Client: The site on this thioredoxin mixes exposed hydrophobic side chains with lysines and an aspartate. How does a minibinder cover the greasy part while accommodating those charges?

The target is: MAVEVREINGEELDQLVKQGKVLVDFYSKTCGPCKMLGFVLKDVAKSVGGVEIVTVDFDANKEAVEKYGVESYPTMIVFNDGQEVTRVKGLQQKPKIINMIG

The starting binder is: SVEDMSKDEQIDLMFKLYPLIEEVLDKTIDGMTVRDFLRKKGAGGAFGLAEDEEDDDASLSEAVSIMLEVYRGVIQ

Predicted starting complex, target first:
């Protein structure tokens, strides 16, 4: 079964990243590139497994934004078992995102 | 038709069309600005124009089709 992209809040993110592999997309609702990245992520999700793909609203989750040091949107961060593995700012296409997930 | 394209092709086309559409947001199509046309069709979110959920409820294929409609009507 394909992975589904789901929106969560910062408190949910804190719990989720403790185990397994997580890709989080910090986005804003008024950001065009963020919307485009959303379409890309839904397509990536059909091609990957073993990762939780989630979105967090940058504007609604300022404590998480500060905690994770997110400076701009869109920003993607990959965690593996509680450890940040990589992060990328800005809109990315599918091949780069799949490579980030590993 | 857009629906016959693969998702990869639709995304590639979206990336190509986006900057072109962004340059013509104040041009006119169907008696309204491109900005308002995009909102009305549910594709406003990709351009930071959505004011409510209906302005941003287009699927990928719908958004690409709407962008193509603007391209053909205003740019070509």
């Amino acid at each position: 079964m394909a992975v589904e992209v789901r929106e969560i809040n910062g408190e949910e993110l804190d719990q989720l990243v403790k185990q397994g592999k997580v890709l989080v997309d910090f986005y804003s609702k008024t950001c065009g590139p963020c919307k485009m990245l959303g379409f890309v992520l839904k397509d990536v999700a059909k091609s990957v497994g073993g990762v939780e793909i989630v979105t967090v609203d940058f504007d609604a989750n300022k404590e998480a934004v500060e905690k994770y040091g997110v400076e701009s949107y869109p920003t993607m961060i990959v965690f593996n078992d509680g450890q940040e593995v990589t992060r990328v700012k800005g809109l990315q296409q599918k091949p780069k995102i799949i490579n980030m997930i590993g | 038709s857009v629906e016959d394209m693969s998702k990869d092709e639709q995304i590639d086309l979206m990336f190509k069309l986006y900057p072109l559409i962004e340059e013509v947001l104040d041009k006119t199509i169907d008696g309204m600005t491109v900005r308002d046309f995009l909102r009305k069709k549910g594709a406003g979110g990709a351009f930071g124009l959505a004011e409510d959920e209906e302005d941003d409820d287009a699927s990928l294929s719908e958004a690409v089709s709407i962008m193509l409609e603007v391209y053909r009507g205003v740019i070509q």

Consultant: We can weigh that mutation by mutation. Every structure and binding verdict here is computed, not measured.

Client: Would I11→H/G48→L be worth keeping?

Consultant: No, predicted binding declines. Binder I11, in helix 1, rests against target V40 and D43, while the binder's loop residue G48 grazes target T30 and G32. The mutant has no reliable pose. Histidine may be too polar, or the loop may need glycine's flexibility; the effects can't be separated.

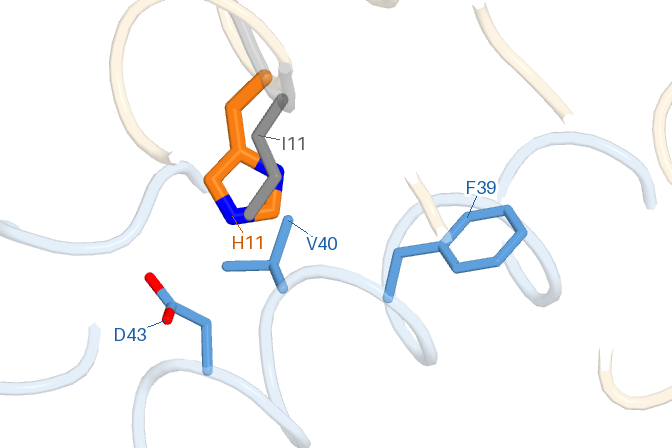
I11→H by target F39, V40 and D43, with the old side chain gray, the new one orange and target residues blue. Only one of the repeated predictions is pictured each time, with dashes for its possible hydrogen bonds; a bond that most other predictions lack is treated as absent in the text.

Client: Does Y18→I make a stronger or weaker binder?

Consultant: Weaker, by prediction. Binder Y18, also in helix 1, lies against target M36, and with isoleucine the docking becomes uncertain. A branched chain may cover that methionine less well than a flat ring.

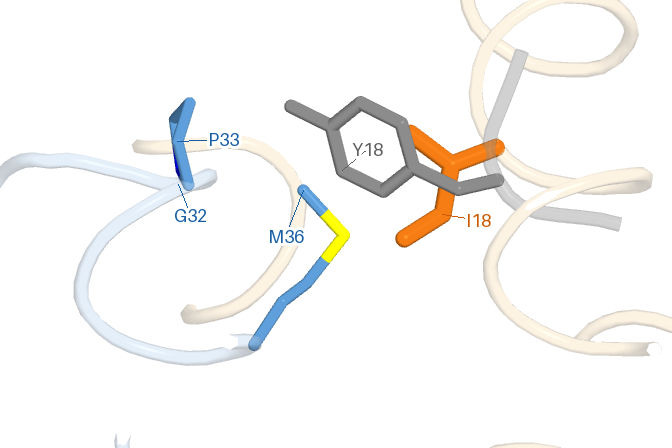
Y18→I beside target G32, P33 and M36.

Client: True or false: L60→I costs some binding.

Consultant: True, a loss is predicted. Binder L60 reaches from helix 3 to target F39, but the mutant can't be placed confidently. Both side chains are hydrophobic and equal in size, so shape probably matters.

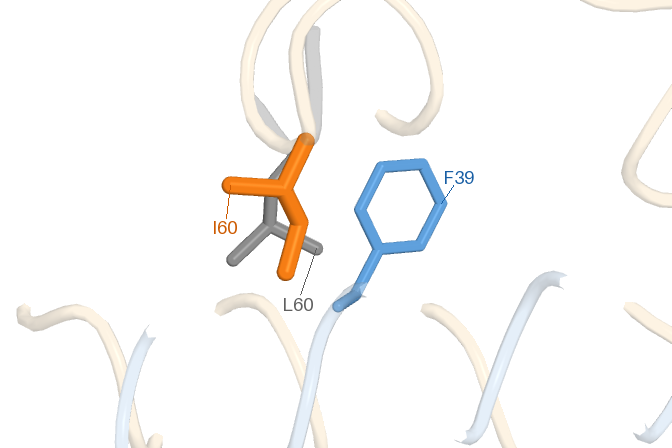
L60→I beside target F39.

Client: Would K7→E help or hurt?

Consultant: It should help. In helix 1, binder K7 sits near target K46, positive against positive. Glutamate instead lies against that lysine and forms a salt bridge, which apparently outweighs its own proximity to negative target D43. This becomes the current lead.

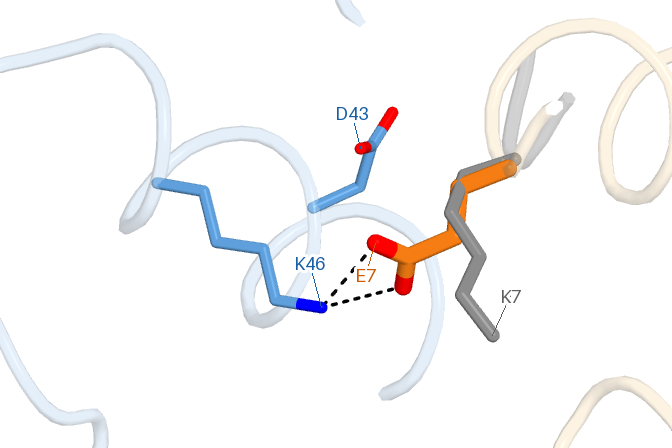
K7→E with target D43 and K46.

Client: Would F15→M/Y18→L hurt how the current lead sticks?

Consultant: Yes, it's predicted to hurt badly. Binder F15, in helix 1, nestles among target M36, V40, L91 and Q93, and binder Y18 shares that methionine. Without both rings, no trustworthy pose emerges, though this round can't divide the blame.

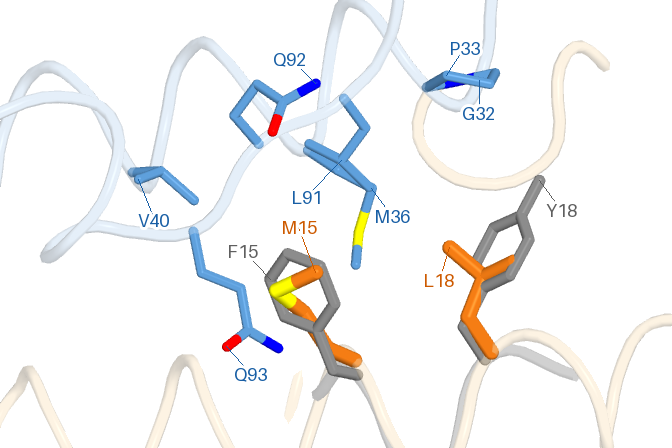
F15→M/Y18→L with target residues including M36, V40, L91 and Q93.

Client: Tell me what F15→T does to the interaction.

Consultant: It greatly loosens the modelled interaction, leaving no dependable pose. Threonine is small and polar, and probably can't span target M36, V40, L91 and Q93 as phenylalanine does.

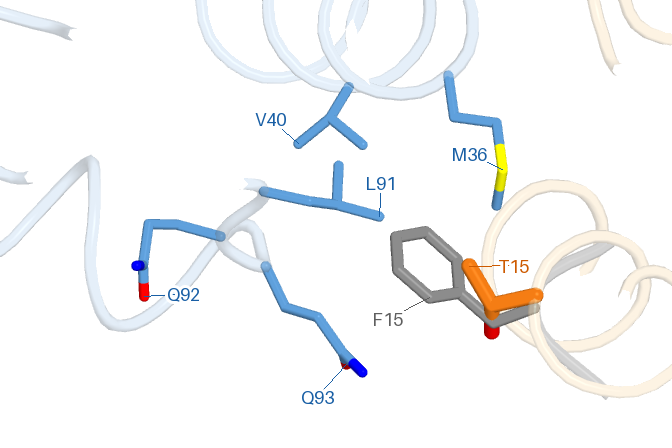
F15→T laid onto the earlier design's pose, by target M36, V40, L91, Q92 and Q93.

Client: Is L60→G worth adopting?

Consultant: No, predicted binding falls steeply, and the binder's placement is unclear. Glycine removes the side chain that meets target F39 and may also destabilize helix 3.

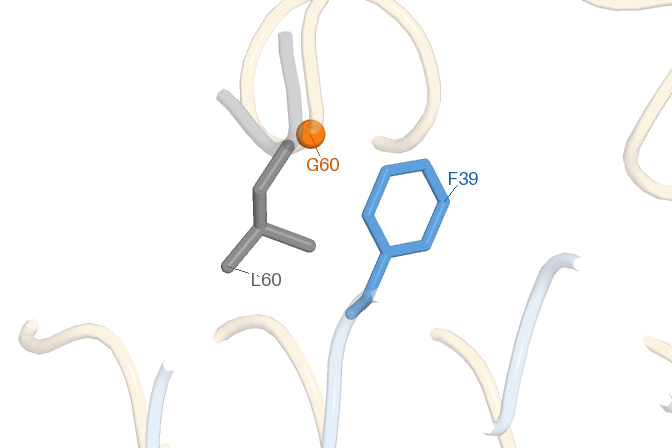
L60→G next to target F39.

Client: Stronger or weaker with Y18→F?

Consultant: Neither; computed binding is comparable, so the current lead stays. Phenylalanine leans on target M36 as tyrosine does, suggesting the hydroxyl adds little.

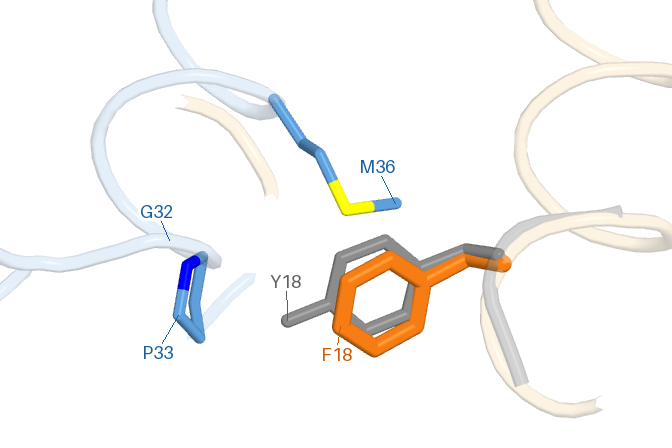
Y18→F near target G32, P33 and M36.

Client: True or false: M14→F sacrifices binding.

Consultant: True, the predicted loss is large. Binder M14, in helix 1, fits against target M36 and F39, whereas the mutant finds no convincing pose. A rigid ring may not fit where flexible methionine does.

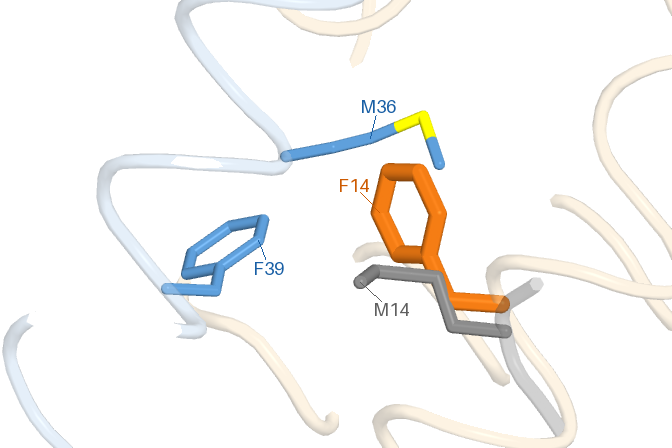
M14→F beside target M36 and F39.

Client: Does M14→K/D56→Q help or hurt?

Consultant: It's expected to hurt severely, and the docking is unresolved. Lysine puts a charge where methionine meets hydrophobic target M36 and F39. Glutamine removes the charge that lets the binder's loop residue D56 form a salt bridge with target K35. Either could be responsible.

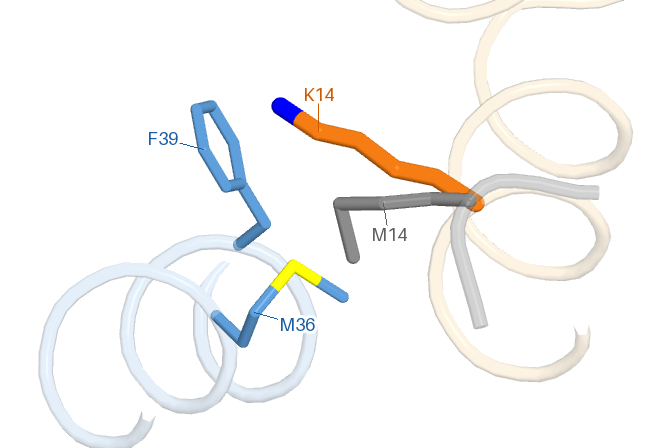
M14→K beside target M36 and F39.

Client: Would I11→R harm the binder's grip?

Consultant: Yes, heavily, in the prediction. Isoleucine sits against target V40 and D43. Arginine might seem a partner for that aspartate, but no credible pose supports the pairing. Compact hydrophobic contact with the valine may matter more.

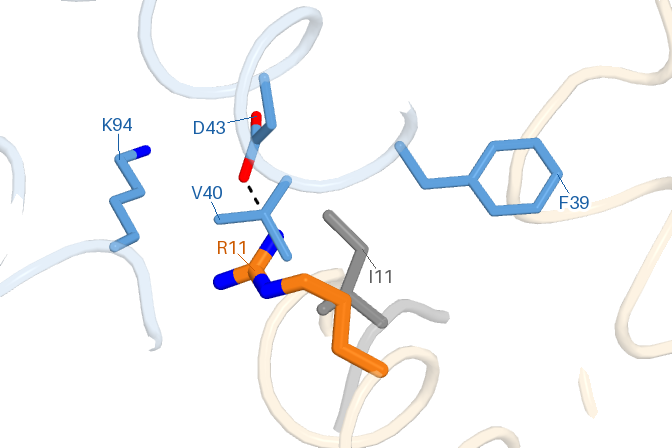
I11→R with target F39, V40, D43 and K94.

Client: What does E23→R/A46→V do?

Consultant: It tightens the predicted interaction. The binder's loop residue A46 only brushes target G32, P33, K35 and M36, while the larger valine settles onto M36. Binder position 23, in helix 1, makes no consistent target contact before or after. Added hydrophobic packing is a plausible reason, but neither mutation is tested alone. Both join K7→E in the current lead.

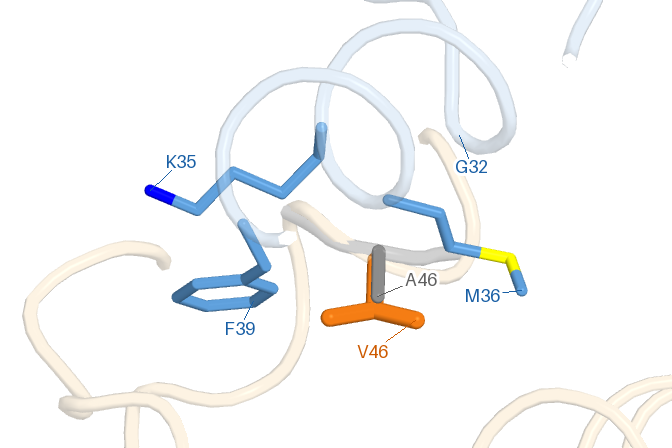
A46→V with target G32, K35, M36 and F39.

Client: Would Y18→H be worth keeping?

Consultant: Yes, predicted binding improves, and it joins the current lead. Histidine keeps the contact with target M36, and binder V46 now also reaches target K35 and F39. Perhaps the smaller ring lets the loop settle closer while still offering the flat face that isoleucine and leucine lack.

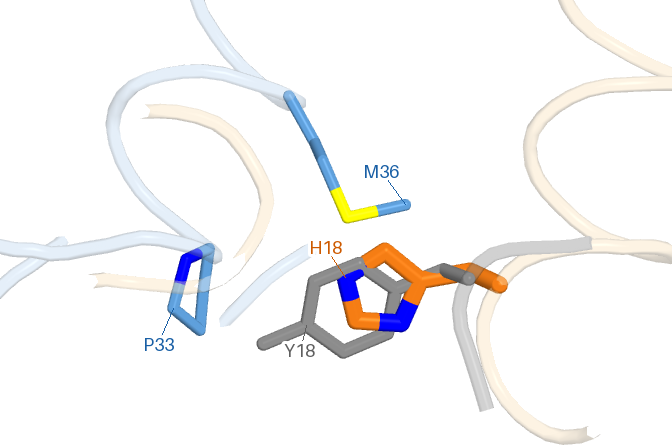
Y18→H beside target P33 and M36.

Client: Is the binder stronger or weaker with I11→Y/L60→I?

Consultant: Much weaker, as modelled, with no reliable placement. Tyrosine may be too bulky for isoleucine's spot against target V40 and D43. But L60→I, facing target F39, is already unfavorable alone in the starting binder, so tyrosine's share is uncertain.

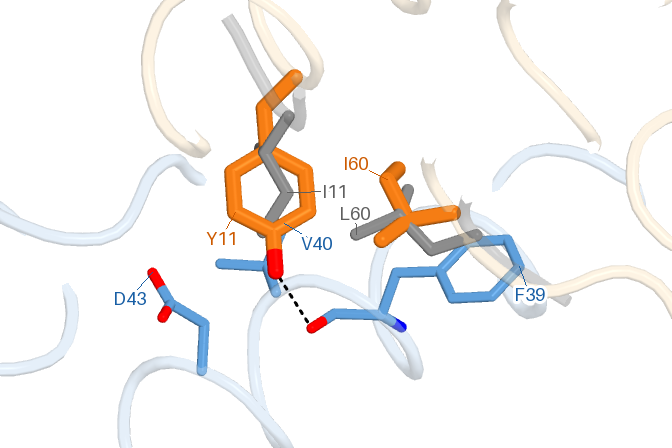
I11→Y/L60→I with target F39, V40 and D43.

Client: True or false: F47→N gives up some binding.

Consultant: True, by prediction. Either residue at this binder loop position only skims target G32, so direct contact doesn't explain it. Binder V46 does lose its contact with target K35, hinting that phenylalanine helps shape the loop.

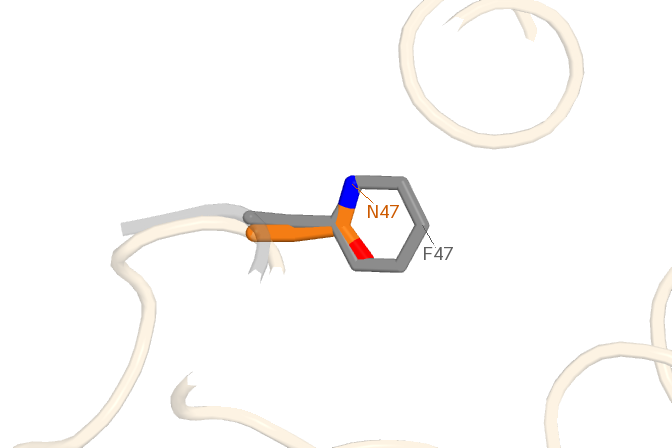
F47→N, with no target residue close enough to draw.

Client: Would D12→L/F15→R help or hurt?

Consultant: Hurt, and the computed drop is large. Binder position 12, in helix 1, just grazes target Q93 either way. Arginine at binder position 15 keeps target L91 and Q93 but loses M36 and V40. Binder E7 also stops packing against target K46, and binder V46 against target K35 and F39. A charge probably suits this hydrophobic patch poorly, though the round doesn't isolate it.

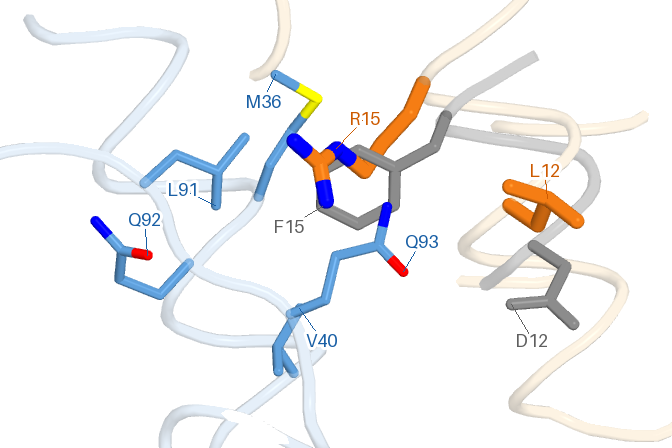
D12→L/F15→R with target M36, V40, L91, Q92 and Q93.

Client: Which design comes out best overall?

Consultant: The one carrying K7→E/Y18→H/E23→R/A46→V. It is predicted to bind far better than the start, with a confidently modelled interface.

Its sequence is: SVEDMSEDEQIDLMFKLHPLIERVLDKTIDGMTVRDFLRKKGAGGVFGLAEDEEDDDASLSEAVSIMLEVYRGVIQ

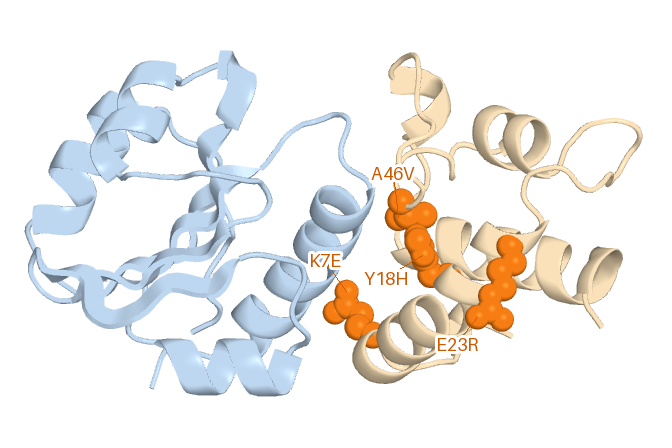
The final complex, with the target pale blue, the binder pale orange and side chains that differ from the start as orange spheres.

Client: So what does this target want from a binder?

Consultant: The predictions favor closely fitted hydrophobic cover over target M36, F39, V40 and L91. On the binder, that means compact I11, flexible M14, aromatic F15 and leucine at 60, with V46 adding contact from the loop and F47 retained beside it. Binder position 18 does best with a ring, histidine above the others tried.

Around that core, they favor acidic side chains facing lysines: binder E7, D8 and D56 pair with target K46, K94 and K35 respectively, though only E7 is tested alone. They argue against a positive charge at binder position 7, polar or charged replacements at 11, 14 and 15, and treating hydrophobic residues as interchangeable, since even a leucine-to-isoleucine swap lowers predicted binding.